Q: The target is a bacterial HEPN domain-containing protein: MTNISLAQSYLTKAKKRLKILDVLMSEAAYSDVIREAQEIVEPALKGMLRHVGIEPPHWHDVGGLLLEHRDRFPEPVLAHLEEMAAISTWLRKERELSFSGDLDFIPTAEYTLEDARKAIEGAILSVRLAEAVIPWPER

The starting minibinder is: SKEENELILRTALLQIVTVLYLIVKAAIKAKGGNKEFMKELEEIFQNFVDILKNEDDIDKAIEAADETINKFIELHKKVKAQ

Folding the sequences together gives this model.
């Protein structure tokens, strides 16, 4: 079987999206950074759950489920789980506010550089944690 | 099914590339709309779309997306440097 696992697919998508964030930051597209960061964090965390044998639910913020099953994760990941869950919840809320308040689907919220920086740091952390859990043959 | 999963992944790859395409396009326009950069942008994007539509091997589609992202990042560097 040469196909990558579903957990590895989630990690791959998160890593490809992560490459976009620096371009968005250089263009001061902070609302887009928030949106893309959520699209990185969600699959990264769902990949972690799937790897440890937990079927990810259909909802977007699975940080609480990671905390519930913290006994399944290695120590370097455990040290960051509460932080990661808080970031996941924050990004889910910000994505909802960005879309739900605009009938033409254009975000109305203004985001600062600091908001975008927090989102990027959260996205990087989620990929790092997912890489620590999901084995990836290096080439 | 495998076909459904591959369609979902192909859609996600297109969405990722399209976000980057739109941002680089906006950057070119903000810098005066250099016609050669705009032509390069559209050729890179069209090539990816063509590969995505015609390539049955999902691993090759993933590779094409990665190559396209890298080309857009390099084009963006040229745009910012002008």
């Amino acid at each position: 079987m040469t196909n990558i696992s579903l957990a590895q697919s989630y990690l791959t998508k998160a890593k490809k999206r992560l490459k976009i964030l620096d371009v968005l930051m250089s263009e001061a597209a902070y609302s887009d950074v928030i949106r893309e960061a959520q699209e990185i964090v969600e699959p990264a965390l769902k990949g972690m759950l799937r790897h440890v044998g937990i079927e990810p639910p259909h909802w977007h913020d699975v940080g609480g489920l990671l905390l519930e099953h913290r006994d399944r994760f290695p120590e370097p990941v455990l040290a960051h789980l509460e932080e990661m869950a808080a970031i996941s919840t924050w990004l889910r809320k910000e994505r909802e506010l960005s879309f739900s308040g605009d009938l033409d689907f254009i975000p109305t919220a203004e985001y600062t550089l600091e908001d975008a920086r927090k989102a990027i740091e959260g996205a990087i952390l989620s990929v790092r944690l997912a890489e620590a859990v999901i084995p990836w043959p290096e080439r | 099914s495998k076909e459904e999963n591959e369609l979902i992944l192909r859609t996600a790859l297109l969405q990722i590339v399209t976000v980057l395409y739109l941002i680089v396009k906006a950057a070119i326009k903000a810098k005066g709309g250099n016609k050669e950069f705009m032509k390069e942008l559209e050729e890179i994007f069209q090539n990816f779309v063509d590969i995505l539509k015609n390539e049955d091997d999902i691993d090759k589609a993933i590779e094409a997306a990665d190559e396209t992202i890298n080309k857009f990042i390099e084009l963006h560097k040229k745009v910012k440097a002008q």

A: All structures and outcomes discussed here are computed predictions, unverified by measurement.

Q: The starting design is our reference. Its His76, in helix 3, touches target Val23 and hydrogen-bonds to Glu27. Is H76W harmful or helpful to the complex?

A: Harmful, as predicted here. Tryptophan keeps both contacts and adds target Ser26, so the contacts alone don't explain the loss.

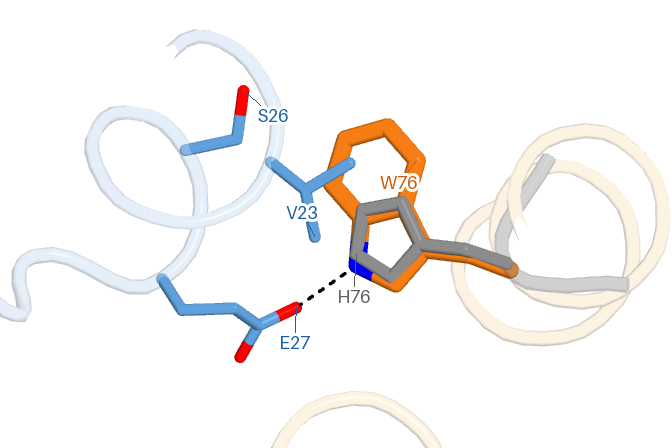
H76W beside target Val23, Ser26 and Glu27, with the old side chain gray, the new one orange and target residues blue. Only one of the repeated predictions is pictured each time, with dashes for its possible hydrogen bonds; the discussion ignores those that don't recur across predictions.

Q: Binder Asp66, in helix 3, forms salt bridges with target Lys16 and Lys19. Is D66W a help, a hindrance, or neither?

A: A large predicted hindrance. No reliable binding arrangement emerges, probably because a bulky, neutral ring cannot pair with the lysines.

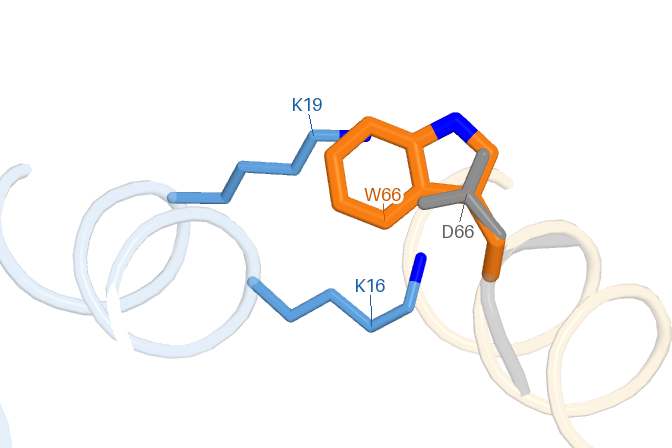
D66W laid onto the reference pose, with target Lys16 and Lys19.

Q: In helix 3, binder Ile69 rests against target Lys19, while binder His76 meets target Val23 and Glu27. Does I69V with H76N leave binding intact?

A: No, it severely impairs predicted binding, and the binder's placement becomes uncertain. Shorter side chains may lose their reach, but neither edit can be blamed separately.

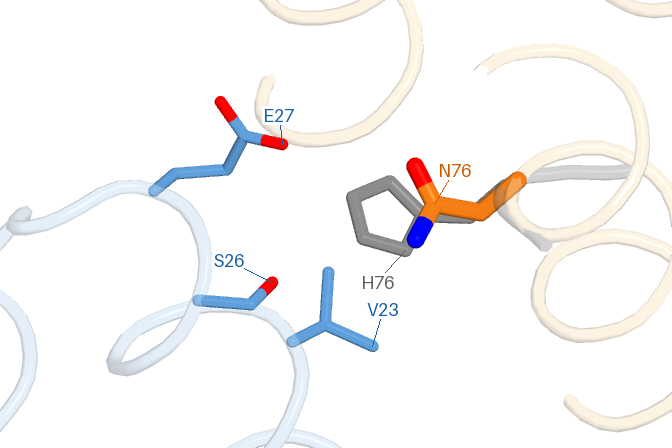
H76N laid onto the reference pose, with target Val23, Ser26 and Glu27.

Q: Binder Ile16, in helix 1, lies against target Arg17. Is I16L a gain or a loss?

A: A predicted loss, although leucine touches target Lys16, Arg17 and Ile20. Its different branching may fit less comfortably.

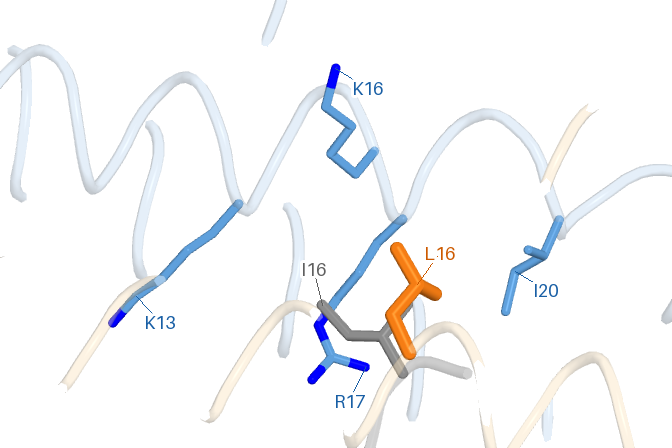
I16L with target Lys13, Lys16, Arg17 and Ile20.

Q: Binder Ile62, in helix 3, only grazes target Lys16. Does I62Y weaken or strengthen the grip?

A: It weakens the modelled grip. Tyrosine settles against target Thr12 and Lys16, and why this extra contact fails to pay is unclear.

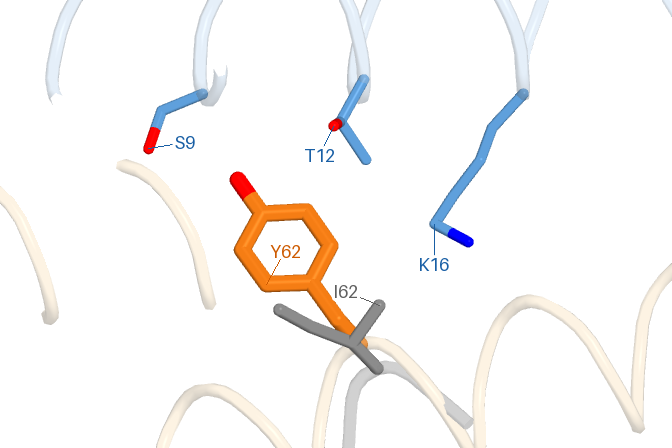
I62Y with target Ser9, Thr12 and Lys16.

Q: Binder Leu20, in helix 1, covers target Ile20 and Val23. Is L20V harmful or helpful?

A: Harmful, in the prediction. Valine retains only target Ile20, although binder Ile23 picks up target Val23 and Phe105. Leucine's length probably covers this hydrophobic patch better.

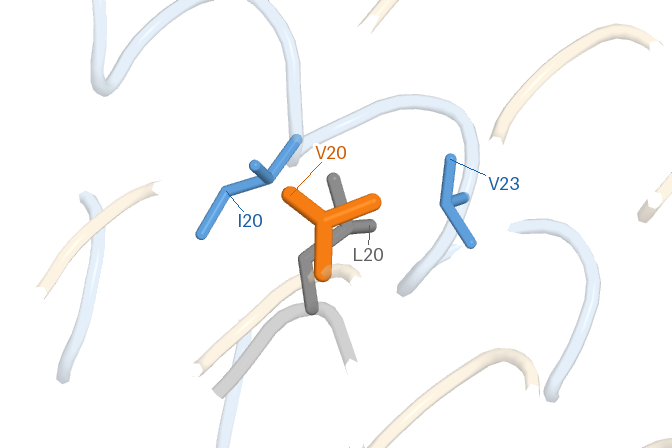
L20V with target Ile20 and Val23.

Q: What is your verdict on D66Q, which replaces the aspartate bridging target Lys16 and Lys19?

A: A major hindrance to predicted binding, leaving no dependable pose. Glutamine is polar but neutral, which suggests that hydrogen bonding cannot substitute for the charge.

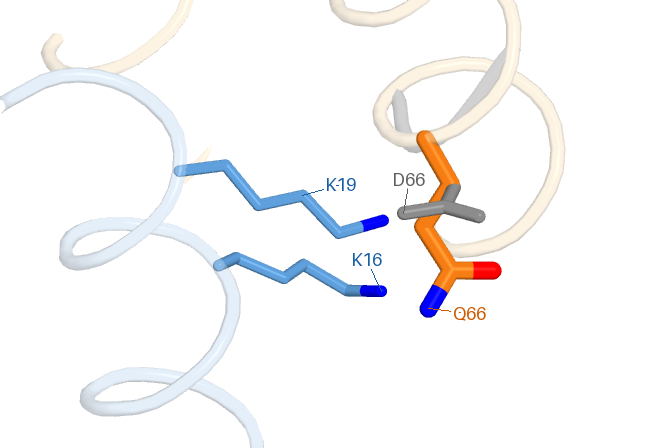
D66Q laid onto the reference pose, with target Lys16 and Lys19.

Q: Binder Ala27, in helix 1, just brushes target Glu27. Does A27L leave binding intact?

A: Yes, predicted binding is essentially untouched. Leucine also scarcely reaches Glu27. Elsewhere, binder Ile23 and Ala26 meet target Phe105 and binder Asn5 gains a backbone hydrogen bond to target Ser9, while binder Asp66 loses its bridge to target Lys19. These shifts may cancel.

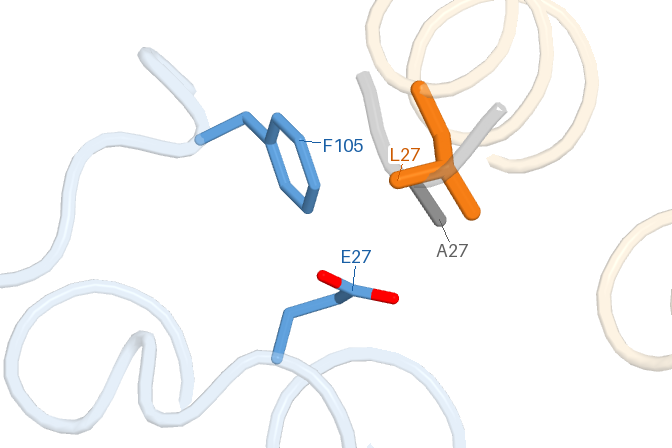
A27L with target Glu27 and Phe105.

Q: Binder Ile69 leans on target Lys19. Is I69E a gain or a loss?

A: A wash, as modelled. Glutamate touches target Lys16 and forms a salt bridge with Lys19. Helix 1 gains contacts with target Leu6 and Ser9, but binder Leu20 loses target Ile20, perhaps offsetting the benefit.

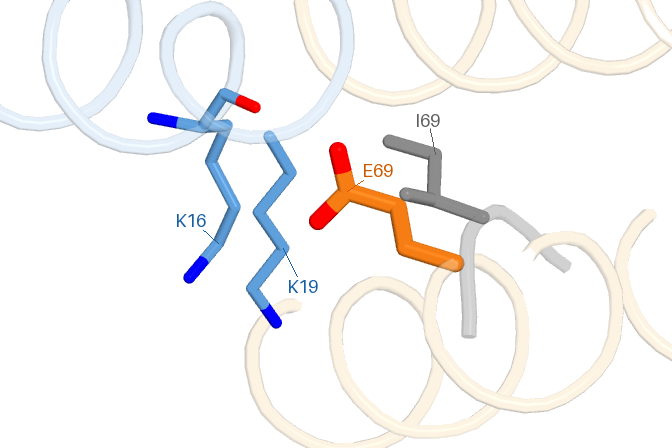
I69E with target Lys16 and Lys19.

Q: Does D66P, replacing the partner of target Lys16 and Lys19, weaken or strengthen the grip?

A: It greatly weakens the predicted grip, and the binder cannot be placed reliably. Proline removes the charge and may also distort helix 3.

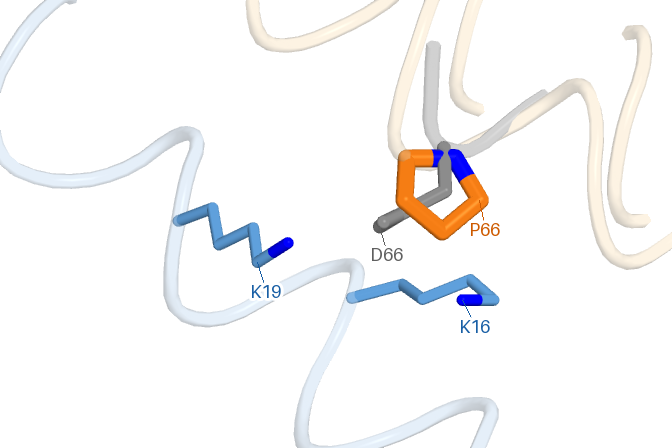
D66P laid onto the reference pose, with target Lys16 and Lys19.

Q: Binder His76 touches target Val23 and hydrogen-bonds to Glu27. Is H76M harmful or helpful?

A: Harmful, by the prediction. Methionine touches both but lacks the hydrogen bond, and binder Leu20 loses target Ile20. Either loss could contribute, though tryptophan kept the bond and also fell short.

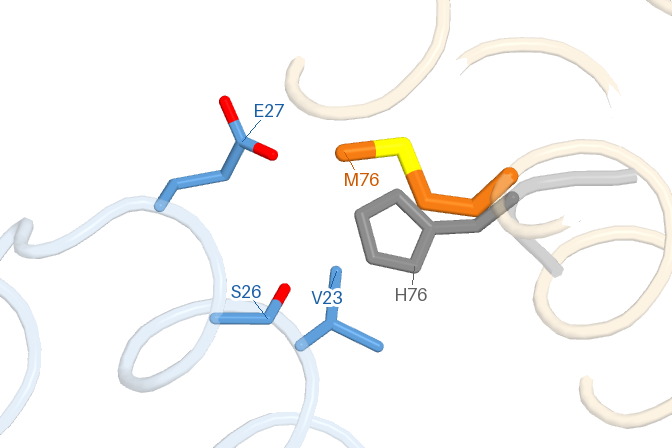
H76M with target Val23, Ser26 and Glu27.

Q: Binder Ala81, late in helix 3, has no lasting target contact. Is A81N a help or a hindrance?

A: Neither, really, in the model. Asparagine also stays clear of the target, which likely explains it. The starting design remains the reference.

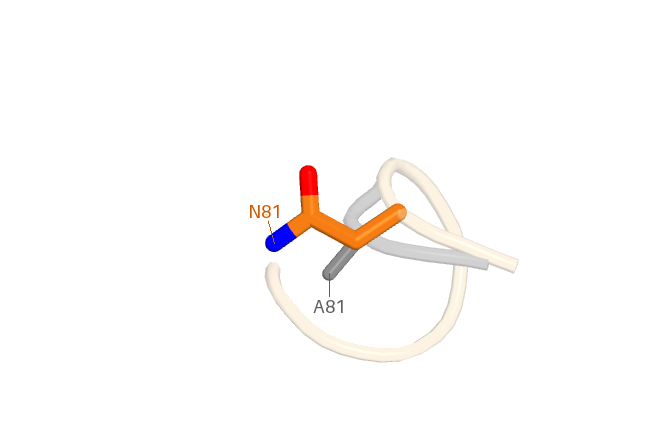
A81N, with no target residue close enough to draw.

Q: Binder Val19, in helix 1, sits against target Ile20 and Glu36. Does V19D leave binding intact?

A: Yes, and it greatly improves predicted binding, so this variant becomes the reference. Aspartate forms a salt bridge with target Arg17, apparently outweighing repulsion from nearby Glu36. Binder Asn5 also gains a backbone hydrogen bond to target Ser9, and binder Lys80 bonds to the backbone of target Ser26.

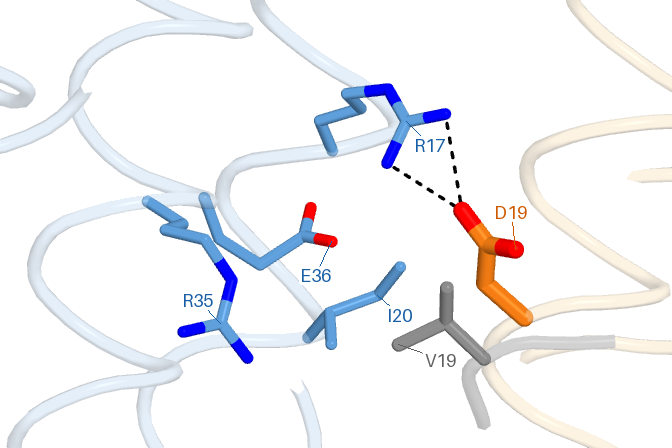
V19D with target Arg17, Ile20, Arg35 and Glu36.

Q: Besides that bond to Ser9, binder Asn5 in helix 1 hydrogen-bonds to the backbone of target Ile4 and touches Leu6. Is N5Y a gain or a loss?

A: A computed loss. Tyrosine lies against target Ser5 and Leu6 but gives up the hydrogen bonds, which probably help anchor this end of the helix.

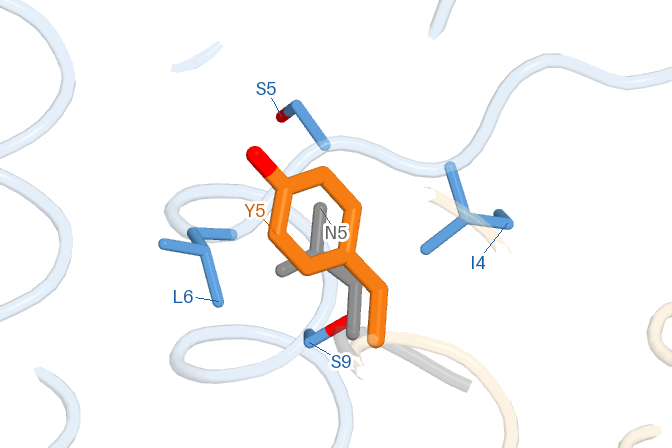
N5Y with target Ile4, Ser5, Leu6 and Ser9.

Q: Binder Ile8, in helix 1, hardly reaches target Leu6. Does I8F weaken or strengthen the grip?

A: It strengthens the predicted grip and joins V19D in the reference. Phenylalanine spreads across target Leu6, Ser9, Tyr10 and Lys13, plausibly filling space that isoleucine leaves open.

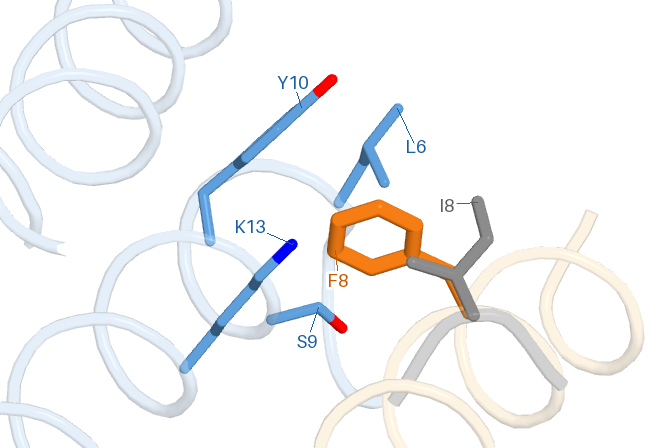
I8F with target Leu6, Ser9, Tyr10 and Lys13.

Q: Next door, binder Leu9 contacts target Thr12. Is L9R harmful or helpful?

A: Very harmful to the modelled complex. Arginine touches and hydrogen-bonds to target Ser9 instead. Binder Asn5 changes its bonding to Ser9 and loses target Leu6, while target Lys16 gains packing with binder Leu13 and loses it with binder Asp66. A long, positive side chain may be unwelcome on this lysine-rich face.

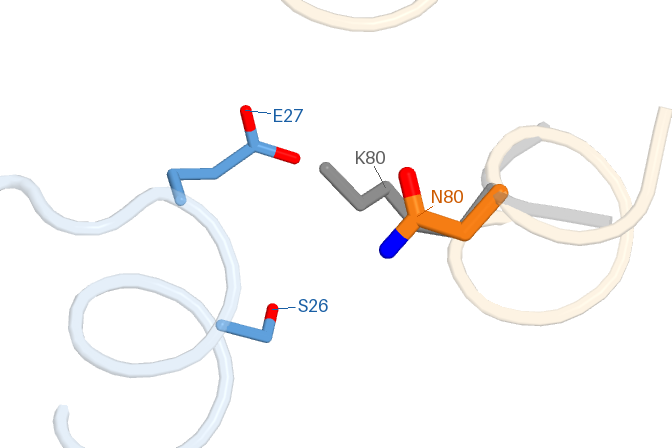
K80N with target Ser26 and Glu27.

Q: Binder Lys80, in helix 3, hydrogen-bonds to the backbone of target Ser26 and forms a salt bridge with Glu27. Is K80N a help or a hindrance?

A: Neither, in the prediction, so the reference stays. Asparagine only skims both residues, suggesting that these bonds at the interface's edge contribute little.

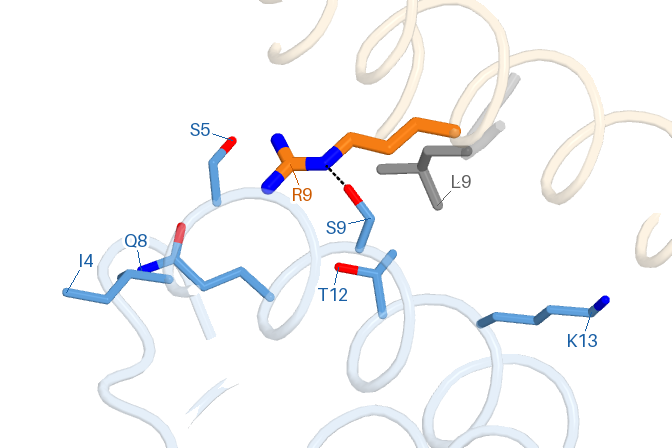
L9R with target Ile4, Ser5, Gln8, Ser9, Thr12 and Lys13.

Q: Binder Ile16 now touches target Lys13, Lys16 and Arg17, while binder Asp59, in helix 3, has no steady partner. Does I16T with D59F leave binding intact?

A: Yes, and predicted binding improves, so both enter the reference. Threonine contacts target Lys16 and Arg17 and hydrogen-bonds to the arginine, while phenylalanine meets target Met1. The polar bond, the hydrophobic contact or both could be responsible.

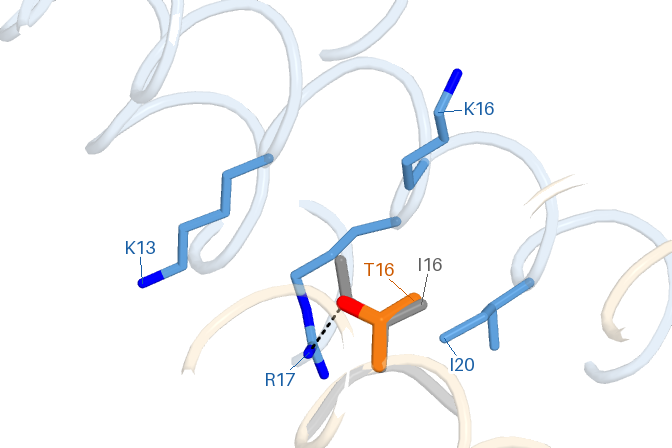
I16T with target Lys13, Lys16, Arg17 and Ile20.

Q: Binder Leu9 now rests on target Ser9 and Thr12. Is L9T a gain or a loss?

A: A predicted wash, so leucine stays. Threonine touches target Ile4 and hydrogen-bonds to Ser9, and nearby contacts shift, with binder Phe8 trading target Leu6 for Lys13. A small, neutral side chain seems tolerable.

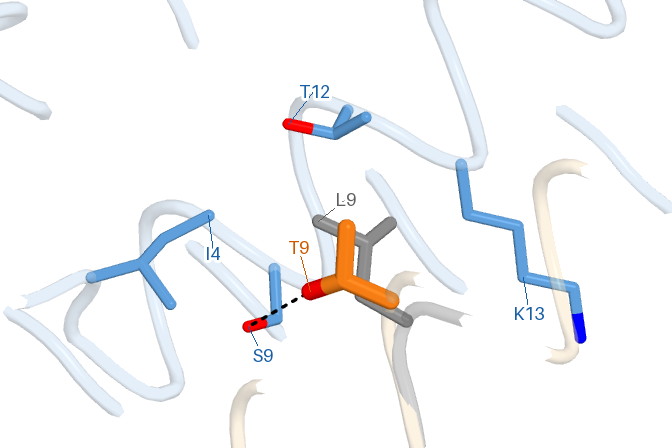
L9T with target Ile4, Ser9, Thr12 and Lys13.

Q: Which design is best overall?

A: The one carrying I8F, I16T, V19D and D59F. It is predicted to bind far better than the start, with a confidently modelled interface: SKEENELFLRTALLQTVTDLYLIVKAAIKAKGGNKEFMKELEEIFQNFVDILKNEDDIFKAIEAADETINKFIELHKKVKAQ

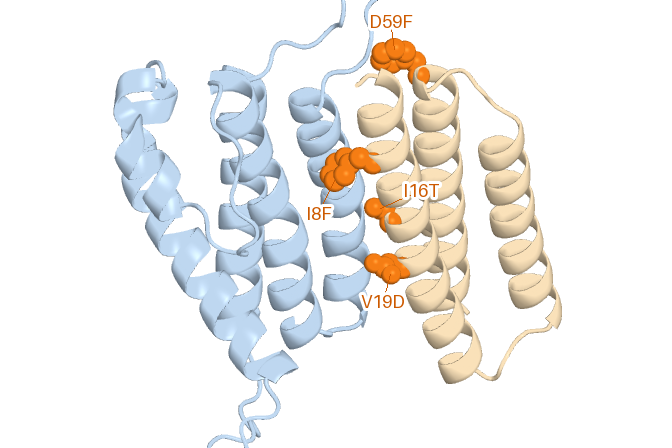
The final complex, with the target pale blue, the binder pale orange and side chains that differ from the start as orange spheres.

Q: What does this target want from a binder?

A: The predictions favor acidic side chains facing its basic ones: binder Asp66 against target Lys16 and Lys19, and binder Asp19 against target Arg17. They also favor an aromatic ring at binder position 8, leucine's reach at 20, and the hydrogen-bonding Asn5 and His76 at opposite ends of the interface. Binder Thr16 and Phe59 are supported only as a pair.

They disfavor removing the charge at binder position 66, arginine at 9, leucine at 16, and larger rings at 5, 62 or 76, even where contacts increase. Binder positions 27, 69, 80 and 81 each tolerate the single edit tried alone there, without a predicted gain.